A histidine on one of the target's helices lies at the heart of this binding site, with nanobody side chains and backbone gathered around it. The target is an ABM domain-containing protein, and the site spans helices and neighbouring strands. Every structure and every effect on binding described here comes from computation, not from experiment.

Target sequence: MSVMVIACYRPKPGKDAELLALMKTHLPTLRAEGLVGEGPALCGRAGDGTFVEVFAWKSQEAIDAAHENPAVQEMWGAYAEVCDYVTIGDLAEAKQMFSPFTPVDLS

Starting nanobody: EVQLVESGGGLVQPGRSLTLSCAASGFDFSSLWMGWYRQAPGKQRELVAAIWDTDTIYADSVKGRFTISRDNAKNSIYLQMNSLRPEDTALYYCAASESKSGPMVYWGQGTQVTVSS

Co-folded model of the target and the binder:
């Protein structure tokens, strides 16, 4: 069964452009490794500057495999240089019944 | 804030055993996905073993030789490393996250394991 996730990336100071560039490669990298399906991610931006990405892992086995995958580990290492991971619950928008985010084009 | 402290690294001869420990603080330990990663000079960091509740993952290169375990009372995970080989030489990191659906987000400083005669 696929697993849908909400990933929240808060850019480190001055790293917005670098983070966005990495995010444009995120699903393409995972897809090339067979870890996600063909669908696009949905991406938005919170009022505090945090990027929100909604995508689906192909399966739990794909999630497990990602943790062993050198290309994925390298990509996650690059993210760690430019952002902090936060939860959806840390965002003010998450307190609204329909959480609003400004769309971000990753294509 | 989660803090992870590794210990137990050292210099050992091939074929010998070593146990690494990682103590976690600053969060509900039982809710963490935790694991051991390693990085040899000039190589990418790679997963060695991970544990979520009672489920475990092992890298193929360590299956049958390494065992990850968890002690919730001591807020710790362990890596029992048997039949050590020179290619196991690396800096070993403890890592954790609240979810296994993405990257590990908390990292220790690392403990060096050197396997040589």
């Amino acid at each position: 069964m696929s697993v849908m996730v909400i990933a929240c990336y808060r850019p480190k100071p001055g790293k917005d452009a670098e983070l966005l560039a990495l995010m444009k490669t995120h699903l393409p990298t995972l897809r090339a490794e067979g870890l996600v399906g063909e669908g696009p991610a949905l991406c938005g931006r919170a009022g505090d500057g945090t990027f929100v990405e909604v995508f689906a892992w192909k399966s739990q086995e794909a999630i497990d495999a990602a943790h062993e995958n050198p290309a994925v580990q390298e990509m996650w290492g690059a993210y760690a240089e430019v952002c902090d991971y936060v939860t959806i619950g840390d965002l003010a928008e998450a307190k609204q019944m329909f959480s609003p985010f400004t769309p971000v084009d990753l294509s | 804030e989660v803090q992870l402290v590794e210990s137990g690294g050292g210099l050992v001869q091939p074929g010998r055993s070593l146990t690494l420990s990682c103590a976690a603080s600053g969060f509900d330990f039982s809710s963490l996905w935790m694991g051991w990663y390693r990085q040899a000079p000039g190589k990418q960091r790679e997963l060695v073993a991970a544990i979520w509740d009672t489920d475990t993952i092992y890298a193929d290169s360590v299956k049958g030789r390494f065992t990850i375990s968890r002690d919730n009372a001591k807020n710790s995970i362990y890596l029992q490393m048997n039949s050590l080989r020179p290619e196991d030489t690396a800096l070993y990191y403890c890592a954790a996250s609240e979810s296994k659906s993405g990257p590990m987000v908390y990292w220790g400083q690392g403990t060096q394991v050197t396997v040589s005669s």

Residues are numbered sequentially along each chain, not by an antibody scheme. The histidine is target H67. At the start, binder W33 and L47 rest against it, and the backbone of binder K100 and G102 hydrogen-bonds to it. Each variant is made from the best design so far, called the baseline.

Binder S101, in CDR3, makes a backbone hydrogen bond to target W57. Can S101Y be regarded as beneficial for predicted engagement of the target?

Result: Yes, it is beneficial, and S101Y enters the baseline. The tyrosine keeps the backbone bond and settles against target V3, V5 and I63. Binder Q44 gains a hydrogen bond to the backbone of target P70, while binder V105 loses its packing on target Y85. The gain probably comes from covering a hydrophobic patch that serine is too small to reach.

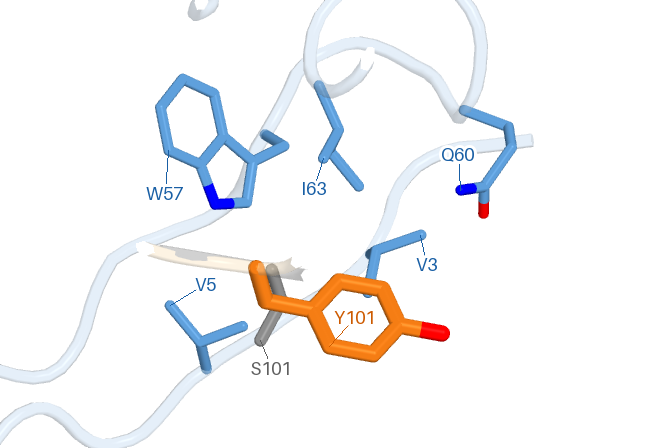
S101Y is shown with the old side chain in gray, the new one in orange, and target V3, V5, W57, Q60 and I63 in blue. Throughout, dashed lines are the polar contacts of just the one model drawn; some don't hold up in repeat predictions, and the text doesn't count them.

Also in CDR3, binder G102 grazes target H67 and W76, and binder P103 lies against target W76 and Y85. With G102N and P103F, is the binder expected to hold the target more firmly?

Result: No, far less firmly, and the baseline stands. No reliable pose emerges. Either larger side chain could crowd the loop, but their effects cannot be separated here.

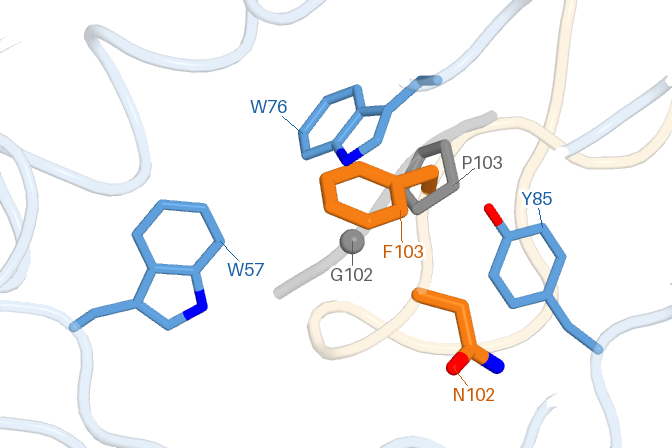
G102N and P103F are laid onto the earlier design's pose, beside target W57, W76 and Y85.

Binder W33, in CDR1, leans on target H67, and K100, in CDR3, bonds to that histidine through its backbone. Is a variant with W33Y and K100R predicted to bind less well than the baseline?

Result: No, it is predicted to bind better, and both edits are kept. Y33 preserves the aromatic contact with H67, and R100 lies against target Q60. Arginine's broad, flat tip may suit the glutamine, though neither edit can be credited alone.

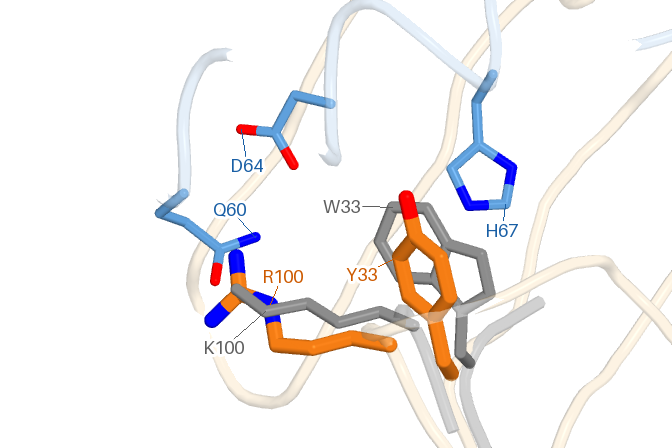
W33Y and K100R appear with target Q60, D64 and H67.

The backbone of binder G102 now hydrogen-bonds to target H67. Would G102L give a better predicted binder than the baseline?

Result: No, a far worse one, so glycine stays. The variant cannot be placed on the target with confidence. This lone edit suggests that leucine lacks room near target W76, or that the loop needs a backbone shape that glycine adopts most easily.

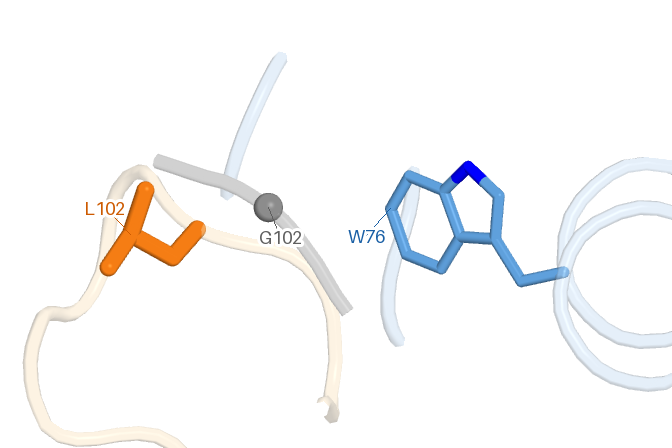
G102L is shown beside target W76.

G102E puts an acidic side chain on the same glycine, whose backbone bonds to target H67. How does this variant compare with the baseline in computed binding?

Result: It is far worse and is set aside. E102 keeps the backbone bond. Binder R100 gains a salt bridge to target D64 and a backbone bond to H67, and binder V105 regains target Y85. However, binder Y101 loses its packing on target V5, as does binder Q44 on target P70. Fitting a charge near aromatic residues may cost more than the added contacts repay.

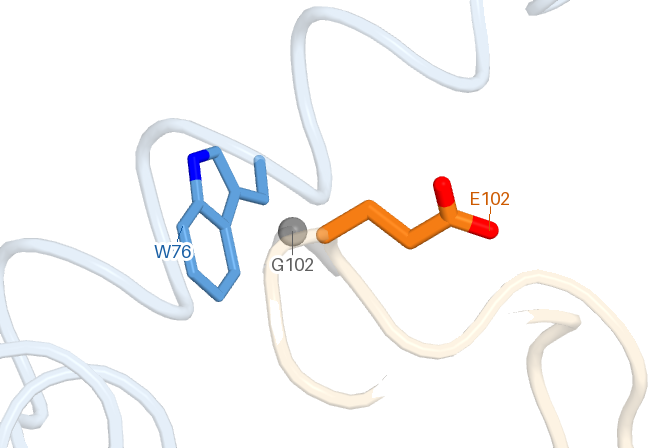
G102E is drawn with target W76.

Binder Y101 covers target V3, V5 and I63 and bonds to W57, while binder P103 meets target W76 and Y85. Can Y101L with P103M be expected to benefit engagement of the target?

Result: No, the pair is predicted to be strongly detrimental and is dropped. There is no dependable pose to inspect. Both replacements are hydrophobic, so what is missing may be the flat aromatic ring, proline's restraint on the loop, or both.

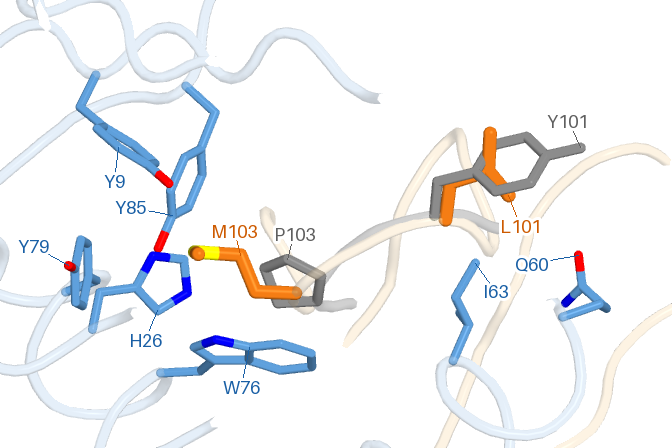
Y101L and P103M appear among target Y9, H26, Q60, I63, W76, Y79 and Y85.

Binder G102 meets target H67 through its backbone alone. With G102H, would the modelled binder hold on more firmly?

Result: No, far less firmly, and the baseline is unchanged. The binding pose is uncertain. A polar ring fails as leucine and glutamate do, which points to a problem of space or backbone shape more than polarity.

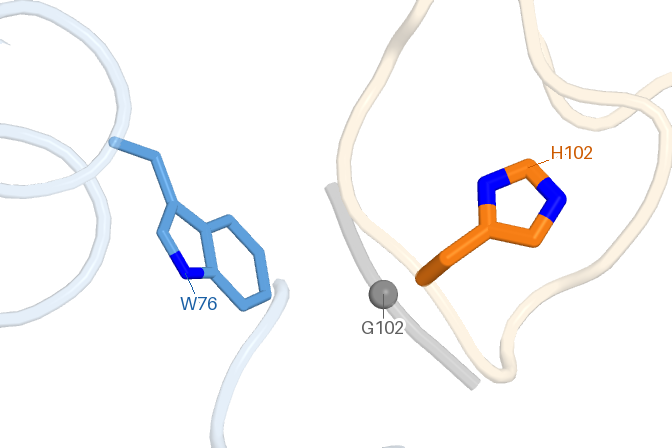
G102H is shown next to target W76.

Binder Y58, in CDR2, only brushes target E68, whereas binder Y101 covers target V3, V5 and I63. Would a variant with Y58F and Y101V be predicted to bind less well than the baseline?

Result: Yes, less well, and neither edit is kept. F58 still brushes E68. V101 retains V5, I63 and the backbone bond to target W57 but no longer reaches V3, and binder R100 gains a salt bridge to target D64. Reduced coverage of the patch is the likelier cause, although Y58F may contribute.

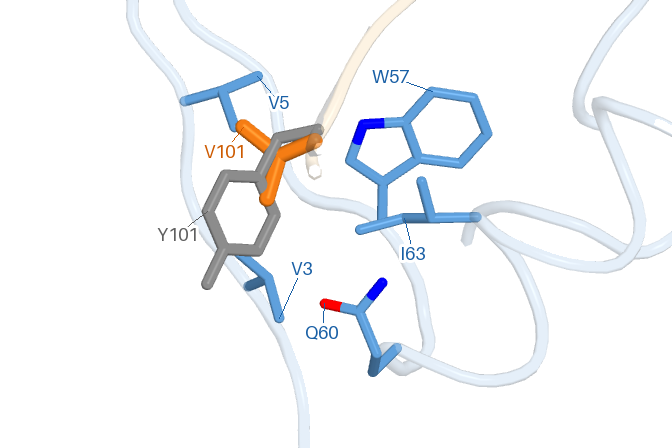
Y101V appears with target V3, V5, W57, Q60 and I63.

G102M adds a flexible, nonpolar side chain where the binder's backbone bonds to target H67. Would it give a better binder, by prediction?

Result: No, a far worse one, and it is discarded. M102 keeps its bond and reaches target Y85, as does binder V105. Binder R100 adds a salt bridge to target D64 and a backbone bond to H67. Yet binder Y101 loses its backbone bond to target W57, suggesting that the loop shifts to accommodate methionine.

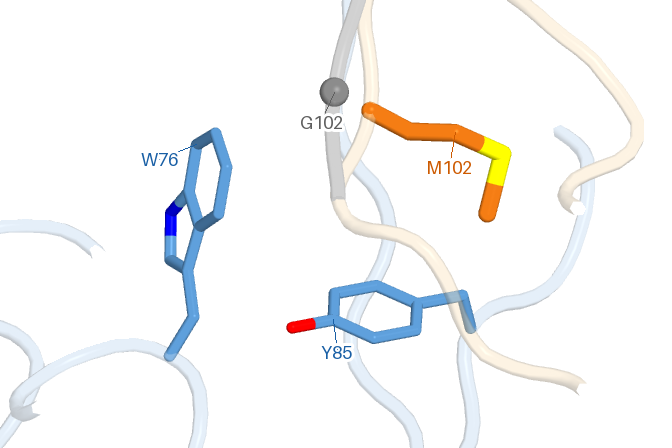
G102M is drawn with target W76 and Y85.

Binder Y33 touches target H67 with its side chain, and binder G102 bonds to it by the backbone. Following Y33K and G102K, how does predicted binding compare with the baseline?

Result: It is far worse, and both edits are left behind. No convincing pose is found. The other edits at position 102 suggest that G102K could be enough to explain this, so little can be concluded about Y33K.

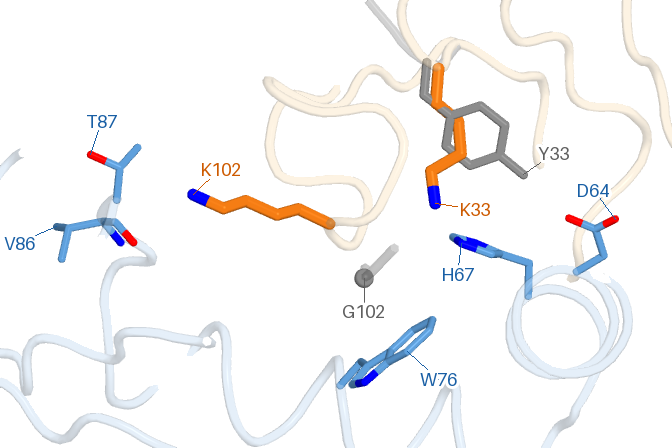
Y33K and G102K are laid onto the earlier design's pose, with target D64, H67, W76, V86 and T87.

In CDR3, binder G102 bonds to target H67, and binder V105 makes only glancing contact with target Y85. Can G102T with V105Y be regarded as beneficial for modelled engagement?

Result: No, it is highly detrimental, and the baseline remains. The complex is too uncertain for its contacts to be read. Threonine branches close to the backbone and may fit poorly in place of glycine, while the tyrosine's share is unknown.

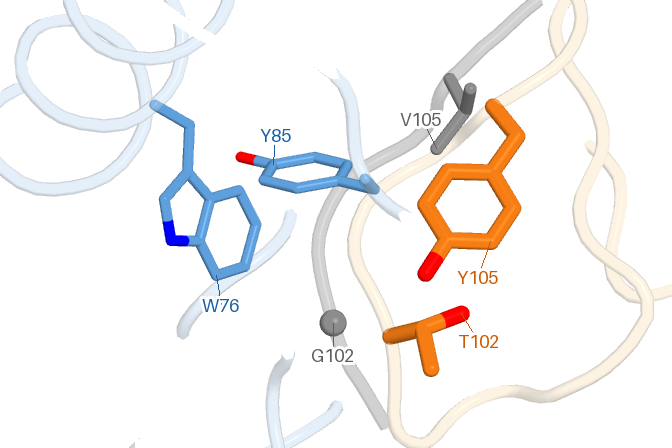
G102T and V105Y appear beside target W76 and Y85.

Binder Y58 skims target E68, and binder Y101 rests on target V3, V5 and I63 while bonding to W57. With Y58K and Y101W, is the binder expected to hold the target more firmly?

Result: Yes, more firmly, and both edits join the baseline. W101 keeps the tyrosine's contacts and extends to target Q60, while K58 still only skims E68. Binder R100 gains a hydrogen bond to Q60, and binder M104 and V105 settle on target H67 and Y85, respectively. The larger ring plausibly seats the whole loop better, though this variant does not isolate it.

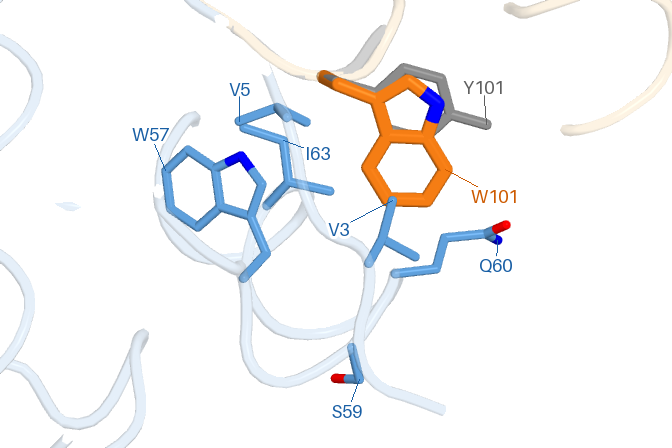
Y101W is shown with target V3, V5, W57, S59, Q60 and I63.

Binder V105 now lies against target Y85, and binder G102 retains its backbone bond to target H67. Is a variant with G102W and V105M predicted to bind less well than the baseline?

Result: Yes, far less well, so it is not carried forward. It yields no trustworthy pose. Tryptophan probably cannot fit in the glycine's place, and any effect of V105M is hidden.

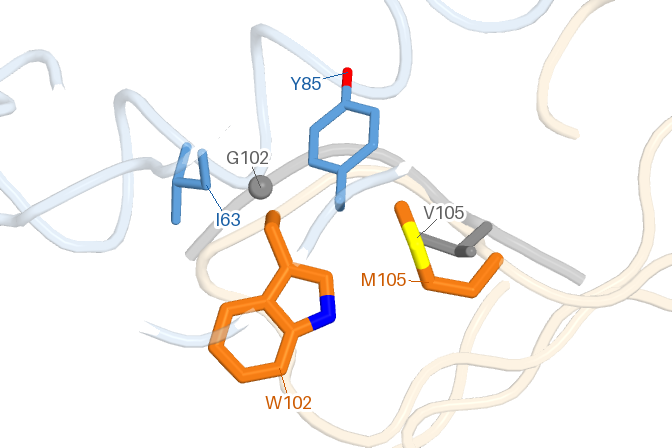
G102W and V105M are drawn with target I63 and Y85.

Binder K58 scarcely meets target E68, while binder R100 both lies against target Q60 and hydrogen-bonds to it. Would K58I with R100K give a better predicted binder?

Result: No, a worse one, and K58 and R100 stay. I58 has no lasting target contact, K100 keeps both interactions with Q60, and binder M104 loses its packing on target H67. These small changes do not clearly explain the result or show which edit is responsible.

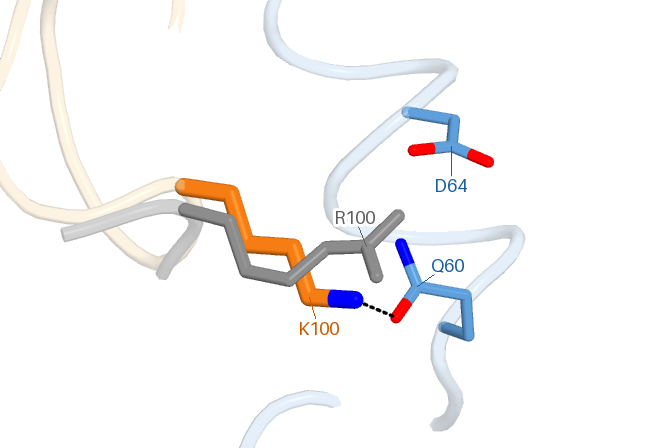
R100K appears beside target Q60 and D64.

Binder I57, in CDR2, rests on target D64, and binder W101 spans target V3, V5, Q60 and I63. Following I57T and W101Y, how does computed binding compare with the baseline?

Result: It is worse, and the baseline holds. T57 still touches D64. Y101 keeps the hydrophobic patch and the backbone bond to target W57 but gives up Q60. Binder R100 also loses its hydrogen bond to Q60, and binder M104 its packing on target H67. The smaller ring is a likely cause, though I57T may add to it.

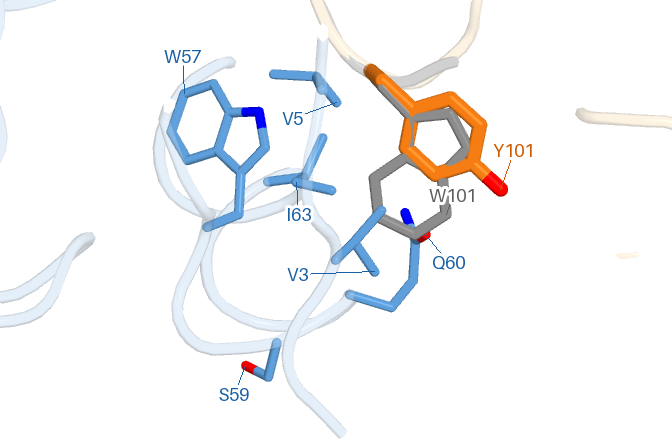
W101Y is shown with target V3, V5, W57, S59, Q60 and I63.

Binder D55, in CDR2, makes no consistent target contact, while binder W101 reaches from the hydrophobic patch to target Q60. Can D55S with W101Y be regarded as beneficial for predicted engagement?

Result: No, it is detrimental and is not kept. S55 likewise has no stable contact. Y101 again falls short of Q60, with the same losses at binder R100 and M104. Seeing this pattern with different companion edits strengthens the inference that tryptophan suits position 101 better than tyrosine.

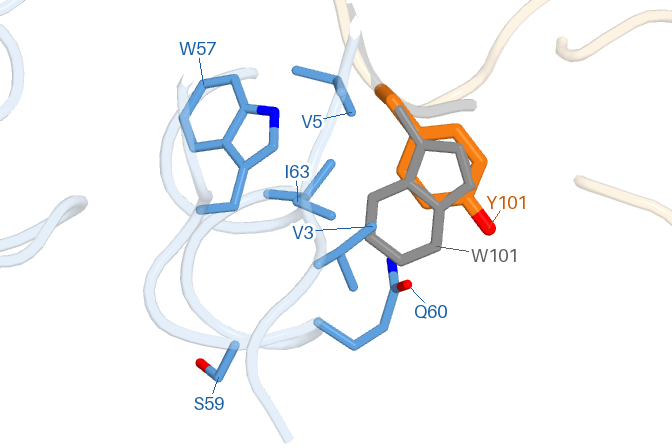
W101Y is drawn among target V3, V5, W57, S59, Q60 and I63.

The best design overall carries W33Y, Y58K, K100R and S101W relative to the start. It is predicted to bind far better than the starting nanobody, and its interface is modelled with confidence.

Final nanobody: EVQLVESGGGLVQPGRSLTLSCAASGFDFSSLYMGWYRQAPGKQRELVAAIWDTDTIKADSVKGRFTISRDNAKNSIYLQMNSLRPEDTALYYCAASESRWGPMVYWGQGTQVTVSS

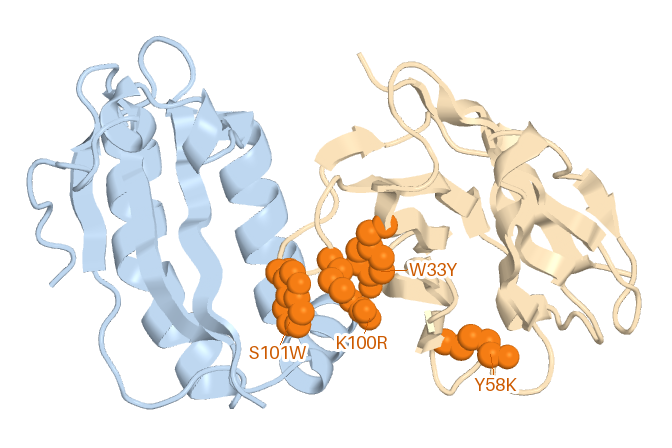
The whole final complex is shown with the target in pale blue, the binder in pale orange, and side chains that differ from the start as orange spheres.

What does this target want from a binder? The predictions favor an interface carried mainly by CDR3. Position 101 does best with a large aromatic, preferably tryptophan, which covers target V3, V5, I63 and Q60 while its backbone bonds to W57. Arginine is tentatively favored at 100, beside target Q60. Binder P103 lies against target W76 and Y85, with V105 also on Y85, although neither position is varied alone.

Around target H67, the favored design places an aromatic at binder position 33, nonpolar L47 and M104, and hydrogen bonds from framework Y37 and the G102 backbone. Binder I57 on target D64 and binder Q44 on target P70 complete the interface.

Above all, the predictions favor keeping glycine at 102, since every variant that replaces it fares far worse, even when new contacts appear. They also argue against shrinking the aromatic at 101, and against accepting a salt bridge to target D64 at the expense of that ring's packing or its backbone bond.